# Mutating a nanobody against an LprI family protein

The target was a lysozyme inhibitor of the LprI family, from Gammaproteobacteria.

Target sequence: MTKAYSQIEMNQCAGLSLKAAEQELERVSKKIEEVYAHDENFLKMLEKSQSVWKESVKAEMDLMFPAPDKQKSYGSVYPLCASGFKLRLTLQRIEYLKAWLKGHSGGNACSGSIMHEYCINNEC

Starting nanobody, numbered sequentially along the chain: QVQLVESGGGLVQAGGSLRLSCAASGFTFSDSAMWWYRQAPGKEREWVAAIFSTIDVTWYADSVKGRFTISRDNAKNTVYLQMNSLKPEDTAVYYCNVLTLDYDFRFSMYWGQGTQVTVSA

Modelled complex:
Amino acid sequence: MTKAYSQIEMNQCAGLSLKAAEQELERVSKKIEEVYAHDENFLKMLEKSQSVWKESVKAEMDLMFPAPDKQKSYGSVYPLCASGFKLRLTLQRIEYLKAWLKGHSGGNACSGSIMHEYCINNEC
Amino acid sequence: QVQLVESGGGLVQAGGSLRLSCAASGFTFSDSAMWWYRQAPGKEREWVAAIFSTIDVTWYADSVKGRFTISRDNAKNTVYLQMNSLKPEDTAVYYCNVLTLDYDFRFSMYWGQGTQVTVSA
């Protein structure tokens, strides 16, 4: 009884967490597009980077869960495990992209396309 | 070793407010989402609100949206639930919960012992 309820709640939490993370990734990406709207070339590279990342997630999911019959090979827990794996990849991507919204403080020679932190919320 | 300790429950009249706290220890806050659940007498336990530990993303059940606010203080490893405009149907034991994901991609779910909230008409 307690184990069955915990499994249902665990599946619910994992699913809602993944959905929330996917929505946050979209929000972060759109915010970067707004802040960097002046840089057409950067925006083209951002679009390409996002497209490649989405394909990489599919490849990593296939590497982790390669069997064609997921239920047979991984059992009824498969949706939970898949959601957890994808959630971790998504959270890592969010953290990575947030660098462009944080900006750099100067003195960092490897800032690349990341704008100075002052310029994130102010015109430069 | 994961411990979750709820506090802040009590008796309040309808329309009132309470703030619940959940002190957490024994896990990496950065790899988790924290949840509030509640269970009314004779009913199934249901989720109420949630927050990621590492990003400023929250979500709410429809029944509490606009009335309840979840927040966190990472320095204190504590999650809060601010409950405003309380109704008798909010009467329940409120549980703090964390869902963690380990290096082996195993989810683990941990529960606090709960704190009683009673809203009188």

All structures and effects described here were computed, and none was measured experimentally.

## Trial 1

What L to R at position 99 and L to F at position 101 did, basically, was reduce predicted binding sharply. In the starting nanobody's CDR3, L99 lay against target C13 and A14, and L101 against target G84. The variant could not be placed reliably, but these small residues probably offered a poor home for added charge or bulk.

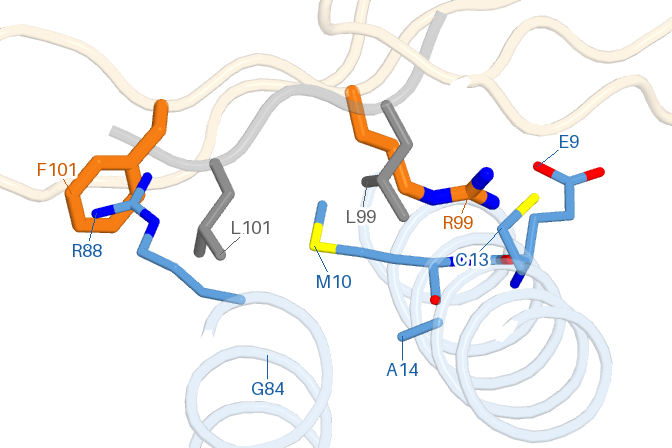
L to R at position 99 and L to F at position 101, overlaid on the earlier pose, with old side chains gray, new ones orange and target residues, including C13, A14 and G84, blue. In every panel, a dashed line is a polar contact in that particular model; only those that persist from model to model count as bonds in the text.

## Trial 2

With S to R at position 30, W to F at position 35 and D to Q at position 102, the predicted grip was tighter than before, and this variant became the incumbent. Position 30 made no lasting contact either way. The smaller ring at 35 still met target C13 and L16, and position 102 kept its backbone hydrogen bond to target R88.

Elsewhere, binder Y37, F52 and I55 gained packing against target Q12, L16 and A20, respectively, while binder W47 lost target Q12 and binder W59 lost target S17. The nanobody may have settled better against the helix, though no single mutation could be credited.

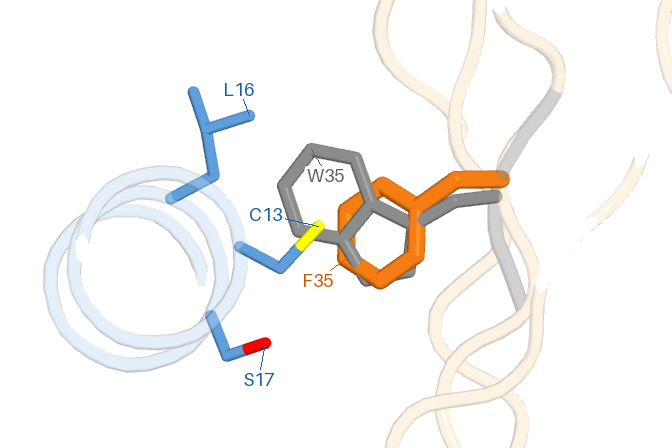
W to F at position 35, beside target C13, L16 and S17.

## Trial 3

F to R at position 35 and I to Y at position 55 left the predicted hold far looser than the incumbent's. Binder F35 had covered target C13 and L16, while binder I55 reached target A20 and E24. No dependable pose emerged; burying arginine against a nonpolar patch was one plausible cause.

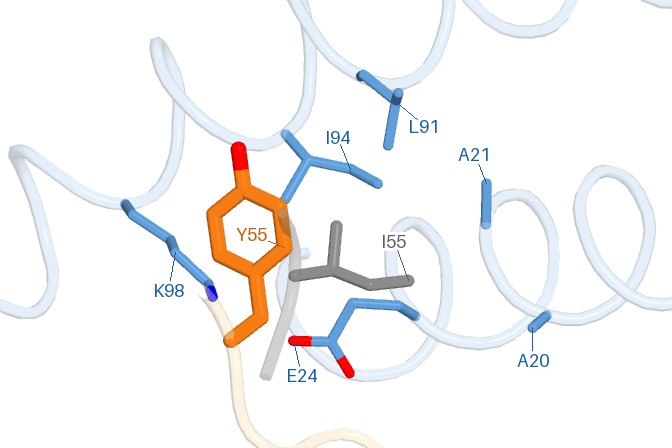
I to Y at position 55, overlaid on the earlier pose near target A20, E24 and I94.

## Trial 4

What F to H at position 52 and F to L at position 107 did to predicted binding was reduce it greatly. Binder F52 had spanned target L16, S17 and A20, whereas histidine met target L91 instead. Binder F107 had bridged two target helices, touching M10 and A14 on one and L80, S83, G84 and L87 on the other. Leucine kept only A14, L80 and G84, suggesting that it was too small for the groove.

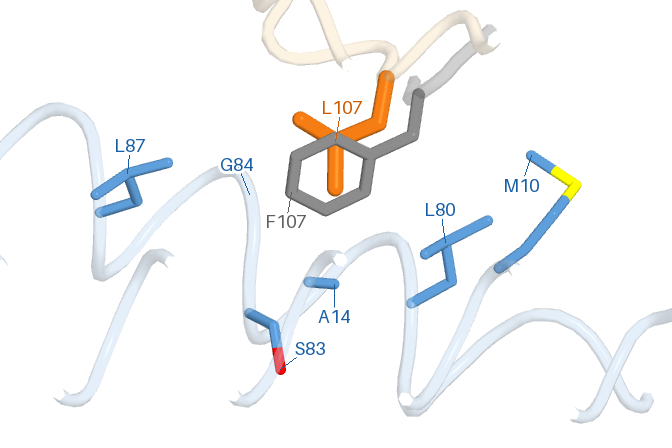
F to L at position 107, among target M10, A14, L80 and L87.

## Trial 5

Following F to L at position 52, T to L at position 54 and F to I at position 107, the modelled complex was less stable. Binder L54 gained packing against target L91, but binder L52 only grazed the surface, and binder I107 retained just target L80 and G84. The added contact apparently could not make up for the missing rings.

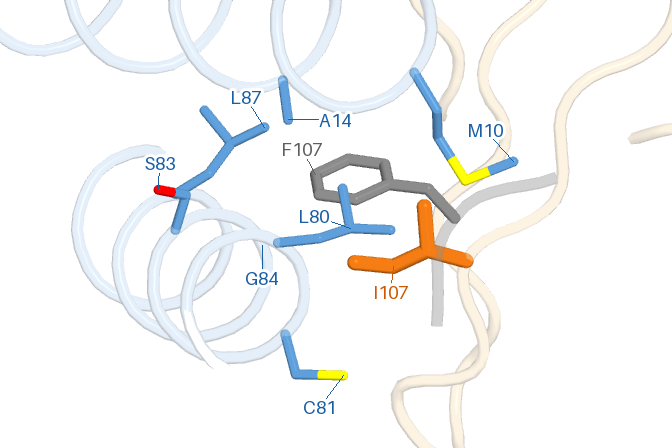
F to I at position 107, among target A14, L80, G84 and L87.

## Trial 6

What F to I at position 35 and F to Q at position 107 did was cut predicted binding severely. The variant's placement was too uncertain to assign contacts. It lacked both the ring covering target C13 and L16 and the ring between the helices, where a polar amide was presumably a poor substitute.

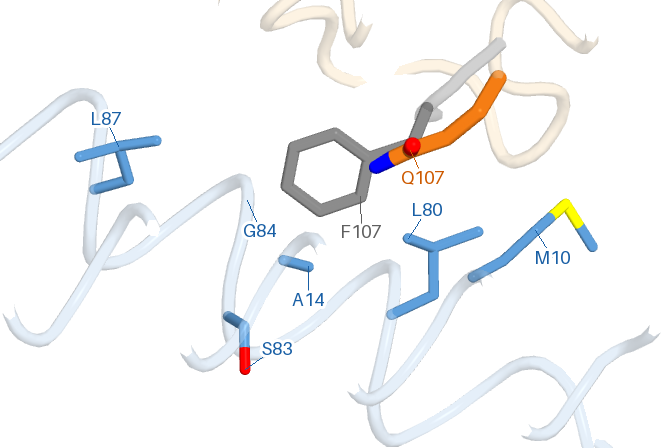
F to Q at position 107, with target M10, A14, L80 and L87.

## Trial 7

With A to T at position 33, F to M at position 52 and F to W at position 107, the computed grip was looser than before. Binder T33 gained a hydrogen bond to target S17, and binder W107 made one to the backbone of target L80. However, the tryptophan lost target M10 and S83, and the methionine lost target L16 and A20. The new bonds seemed not to repay the lost packing.

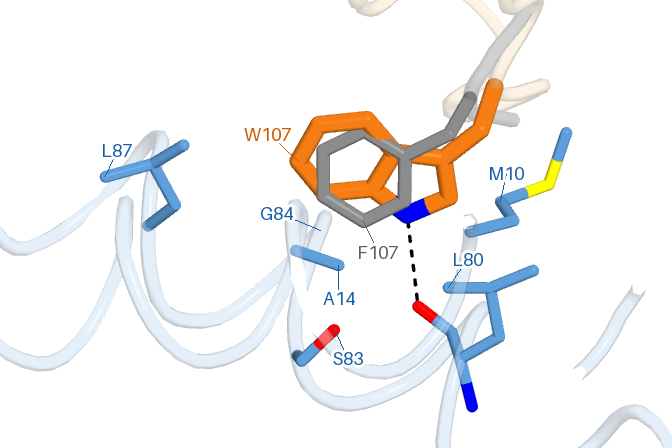
F to W at position 107, among target A14, L80, G84 and L87.

## Trial 8

F to W at position 35 and V to K at position 57 left the predicted hold looser than the incumbent's. The restored tryptophan still covered target C13 and L16. Where valine had brushed target E24, lysine lay against target A20 and hydrogen-bonded to target Q23, and binder D31 gained a salt bridge to target R88.

Yet the packing that binder Y37, F52 and I55 had acquired in trial 2 disappeared. This suggested that phenylalanine at 35 allowed better seating, although the lysine's effect could not be separated.

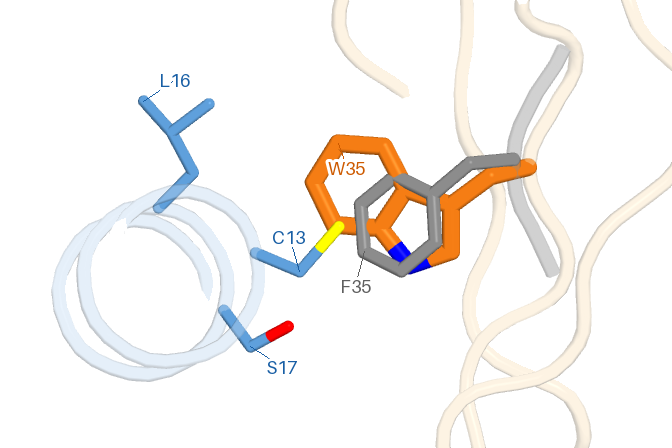
F to W at position 35, beside target C13, L16 and S17.

## Trial 9

What A to N at position 33 and Y to L at position 103 did to predicted binding was improve it, and both were carried into the new incumbent. Alanine had scarcely reached target S17, whereas the asparagine hydrogen-bonded to it. Position 103 only skimmed target R88 before and after, and binder Y37 gained packing against target E9. A polar partner for the serine, with the neighbouring rings intact, was the likeliest explanation, though the leucine may have contributed.

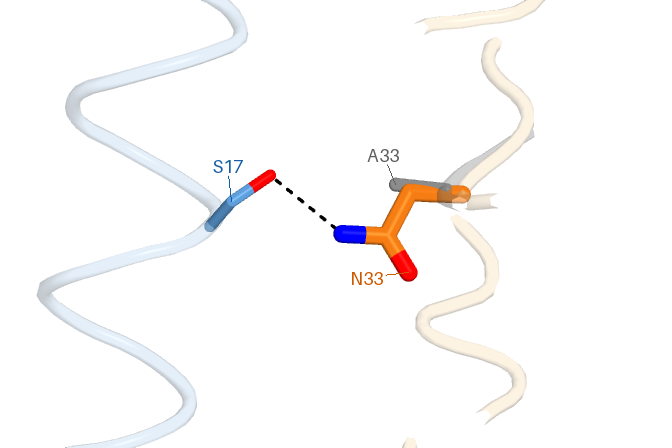
A to N at position 33, beside target S17.

## Trial 10

Following F to N at position 52, F to I at position 105 and S to N at position 108, the modelled complex was much less stable. Binder F105 had rested on target M64, G84, F85 and R88, while binder S108 only grazed target M10. No trustworthy pose remained. Removing the ring at 105 together with the one over target L16, S17 and A20 probably weakened separate anchors at once.

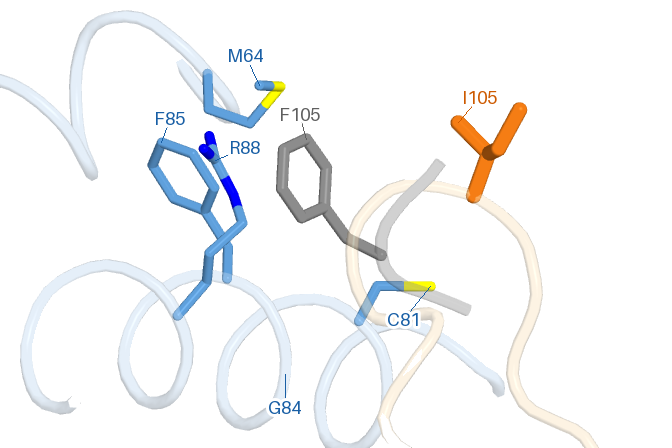
F to I at position 105, with target M64, G84, F85 and R88.

## Trial 11

What I to V at position 55 and F to L at position 105 did, basically, was reduce predicted binding steeply. Valine no longer held target A20 and E24, and leucine kept target F85 and R88 but lost M64 and G84. Both replacements stayed hydrophobic, so reach and shape appeared to matter.

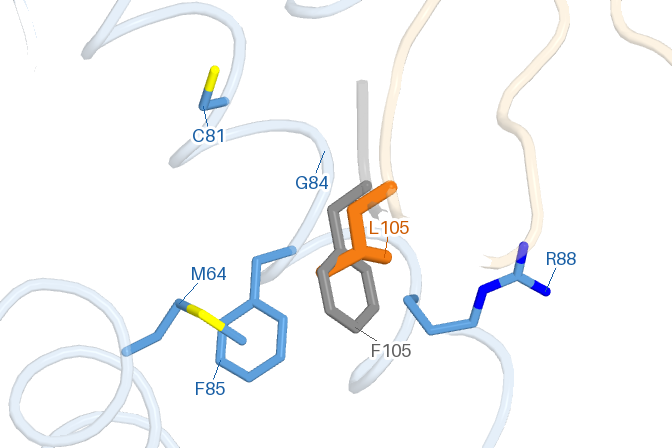
F to L at position 105, beside target M64, G84, F85 and R88.

## Trial 12

With N to Q at position 33, L to Q at position 101 and Q to I at position 102, the predicted grip was far looser than before. The longer amide at 33 lost the hydrogen bond to target S17. Binder L101 had nestled against target G84, L87 and R88, and glutamine exchanged that packing for a hydrogen bond to the G84 backbone. Position 102 lost its bond to target R88; since that bond involved backbone, the loop may have shifted.

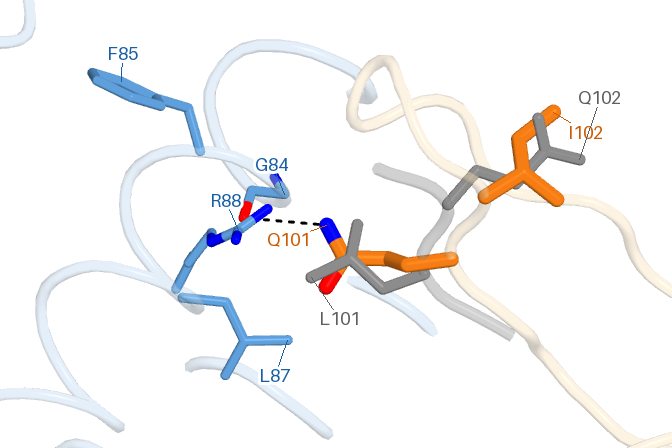
L to Q at position 101 and Q to I at position 102, near target G84, L87 and R88.

## Trial 13

S to F at position 108 and M to Y at position 109 left the computed hold looser than the incumbent's. The new phenylalanine found no steady partner. Tyrosine kept target E9 and M10 but lost C13, which the flexible methionine had reached. Binder L101, Q102 and F105 also lost contacts, suggesting that the added bulk disturbed CDR3.

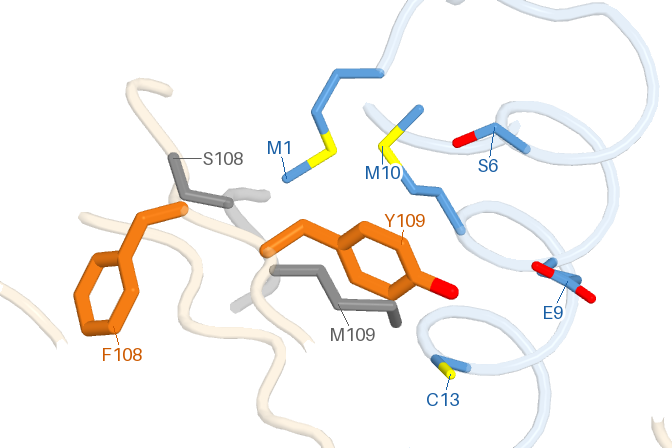
M to Y at position 109 and S to F at position 108, near target E9, M10 and C13.

## Trial 14

What L to E at position 101 and F to D at position 105 did to predicted binding was reduce it drastically. Acids might have seemed suitable near target R88, but the original side chains had packed against that arginine and its largely nonpolar surroundings. The variant had no reliable pose, so the cost of burying carboxylates remained an inference.

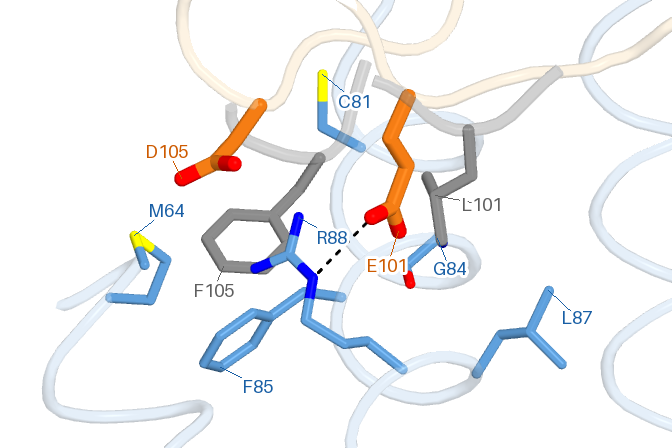
F to D at position 105 and L to E at position 101, with target M64, F85, L87 and R88.

## Trial 15

Following N to G at position 33 and F to L at position 107, the modelled complex was far less stable. Glycine gave up the hydrogen bond to target S17, and leucine touched only target L80 and G84, no longer bridging the helices. Binder F52, L101 and F105 lost packing too, consistent with a wider loosening.

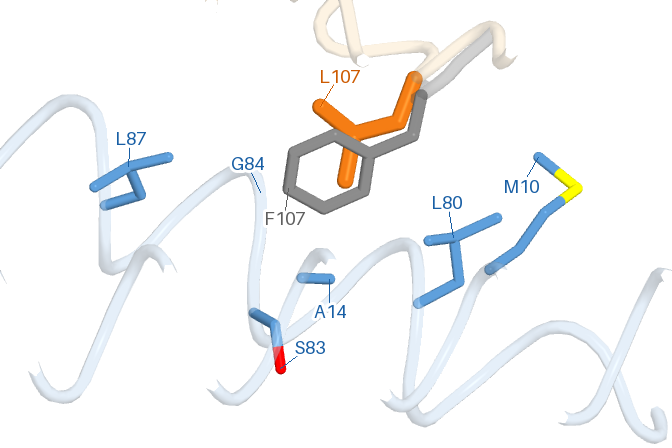
F to L at position 107, among target M10, A14, L80 and G84.

## Trial 16

L to R at position 101, F to Y at position 105 and F to L at position 107 left the predicted hold much looser than the incumbent's. The original side chains had clustered around target G84, whose lack of a side chain lets hydrophobic groups approach closely. The new contacts could not be established, but a positive charge beside target R88 and a smaller residue in the groove were plausible liabilities.

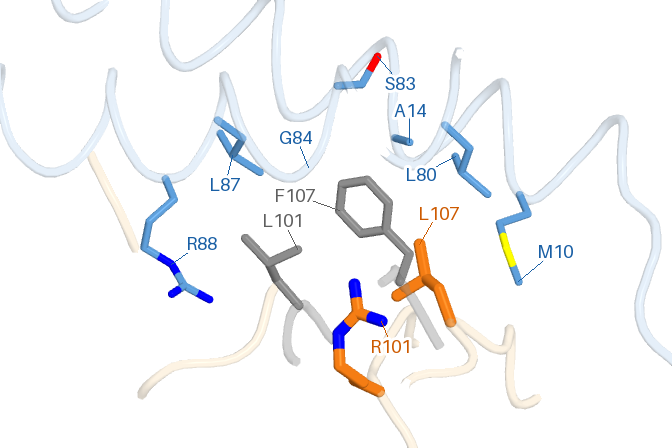
F to L at position 107 and L to R at position 101, overlaid on the earlier pose near target L80, G84, L87 and R88.

## The final design and what this target wanted

The best design was the incumbent from trial 9, carrying R30, N33, F35, Q102 and L103. Its predicted binding was far better than the starting nanobody's, with moderate confidence in the modelled interface.

Final sequence: QVQLVESGGGLVQAGGSLRLSCAASGFTFRDSNMFWYRQAPGKEREWVAAIFSTIDVTWYADSVKGRFTISRDNAKNTVYLQMNSLKPEDTAVYYCNVLTLQLDFRFSMYWGQGTQVTVSA

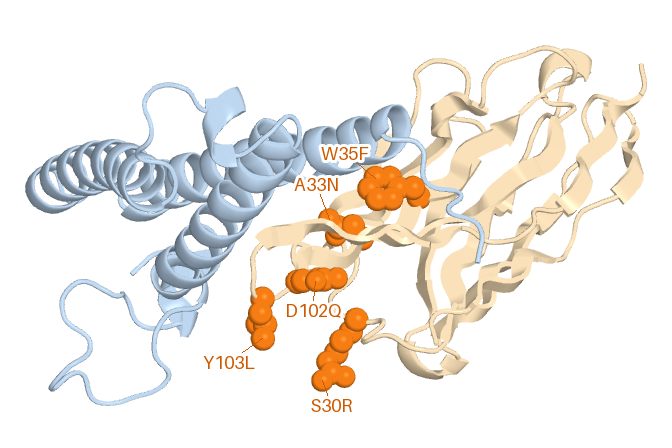
The final complex, with the target pale blue, the binder pale orange and side chains that differ from the start as orange spheres.

The predictions favored closely fitted hydrophobic side chains across the target's helices. Phenylalanine suited binder position 35 over target C13 and L16, position 52 over target L16, S17 and A20, position 105 by target M64 and F85, and position 107 between the helices. Binder I55, L99, L101 and M109 filled in around these rings, with further packing from the untested Y37, W47, W59 and W111. The favored polar contacts included asparagine at 33 bonding to target S17 and a backbone hydrogen bond between position 102 and target R88.

The predictions disfavored variants that put charge into the nonpolar patches, replaced those phenylalanines, traded packing for hydrogen bonds or added bulk at binder positions 108 and 109. Because mutations always came in groups, each positional preference remained an inference.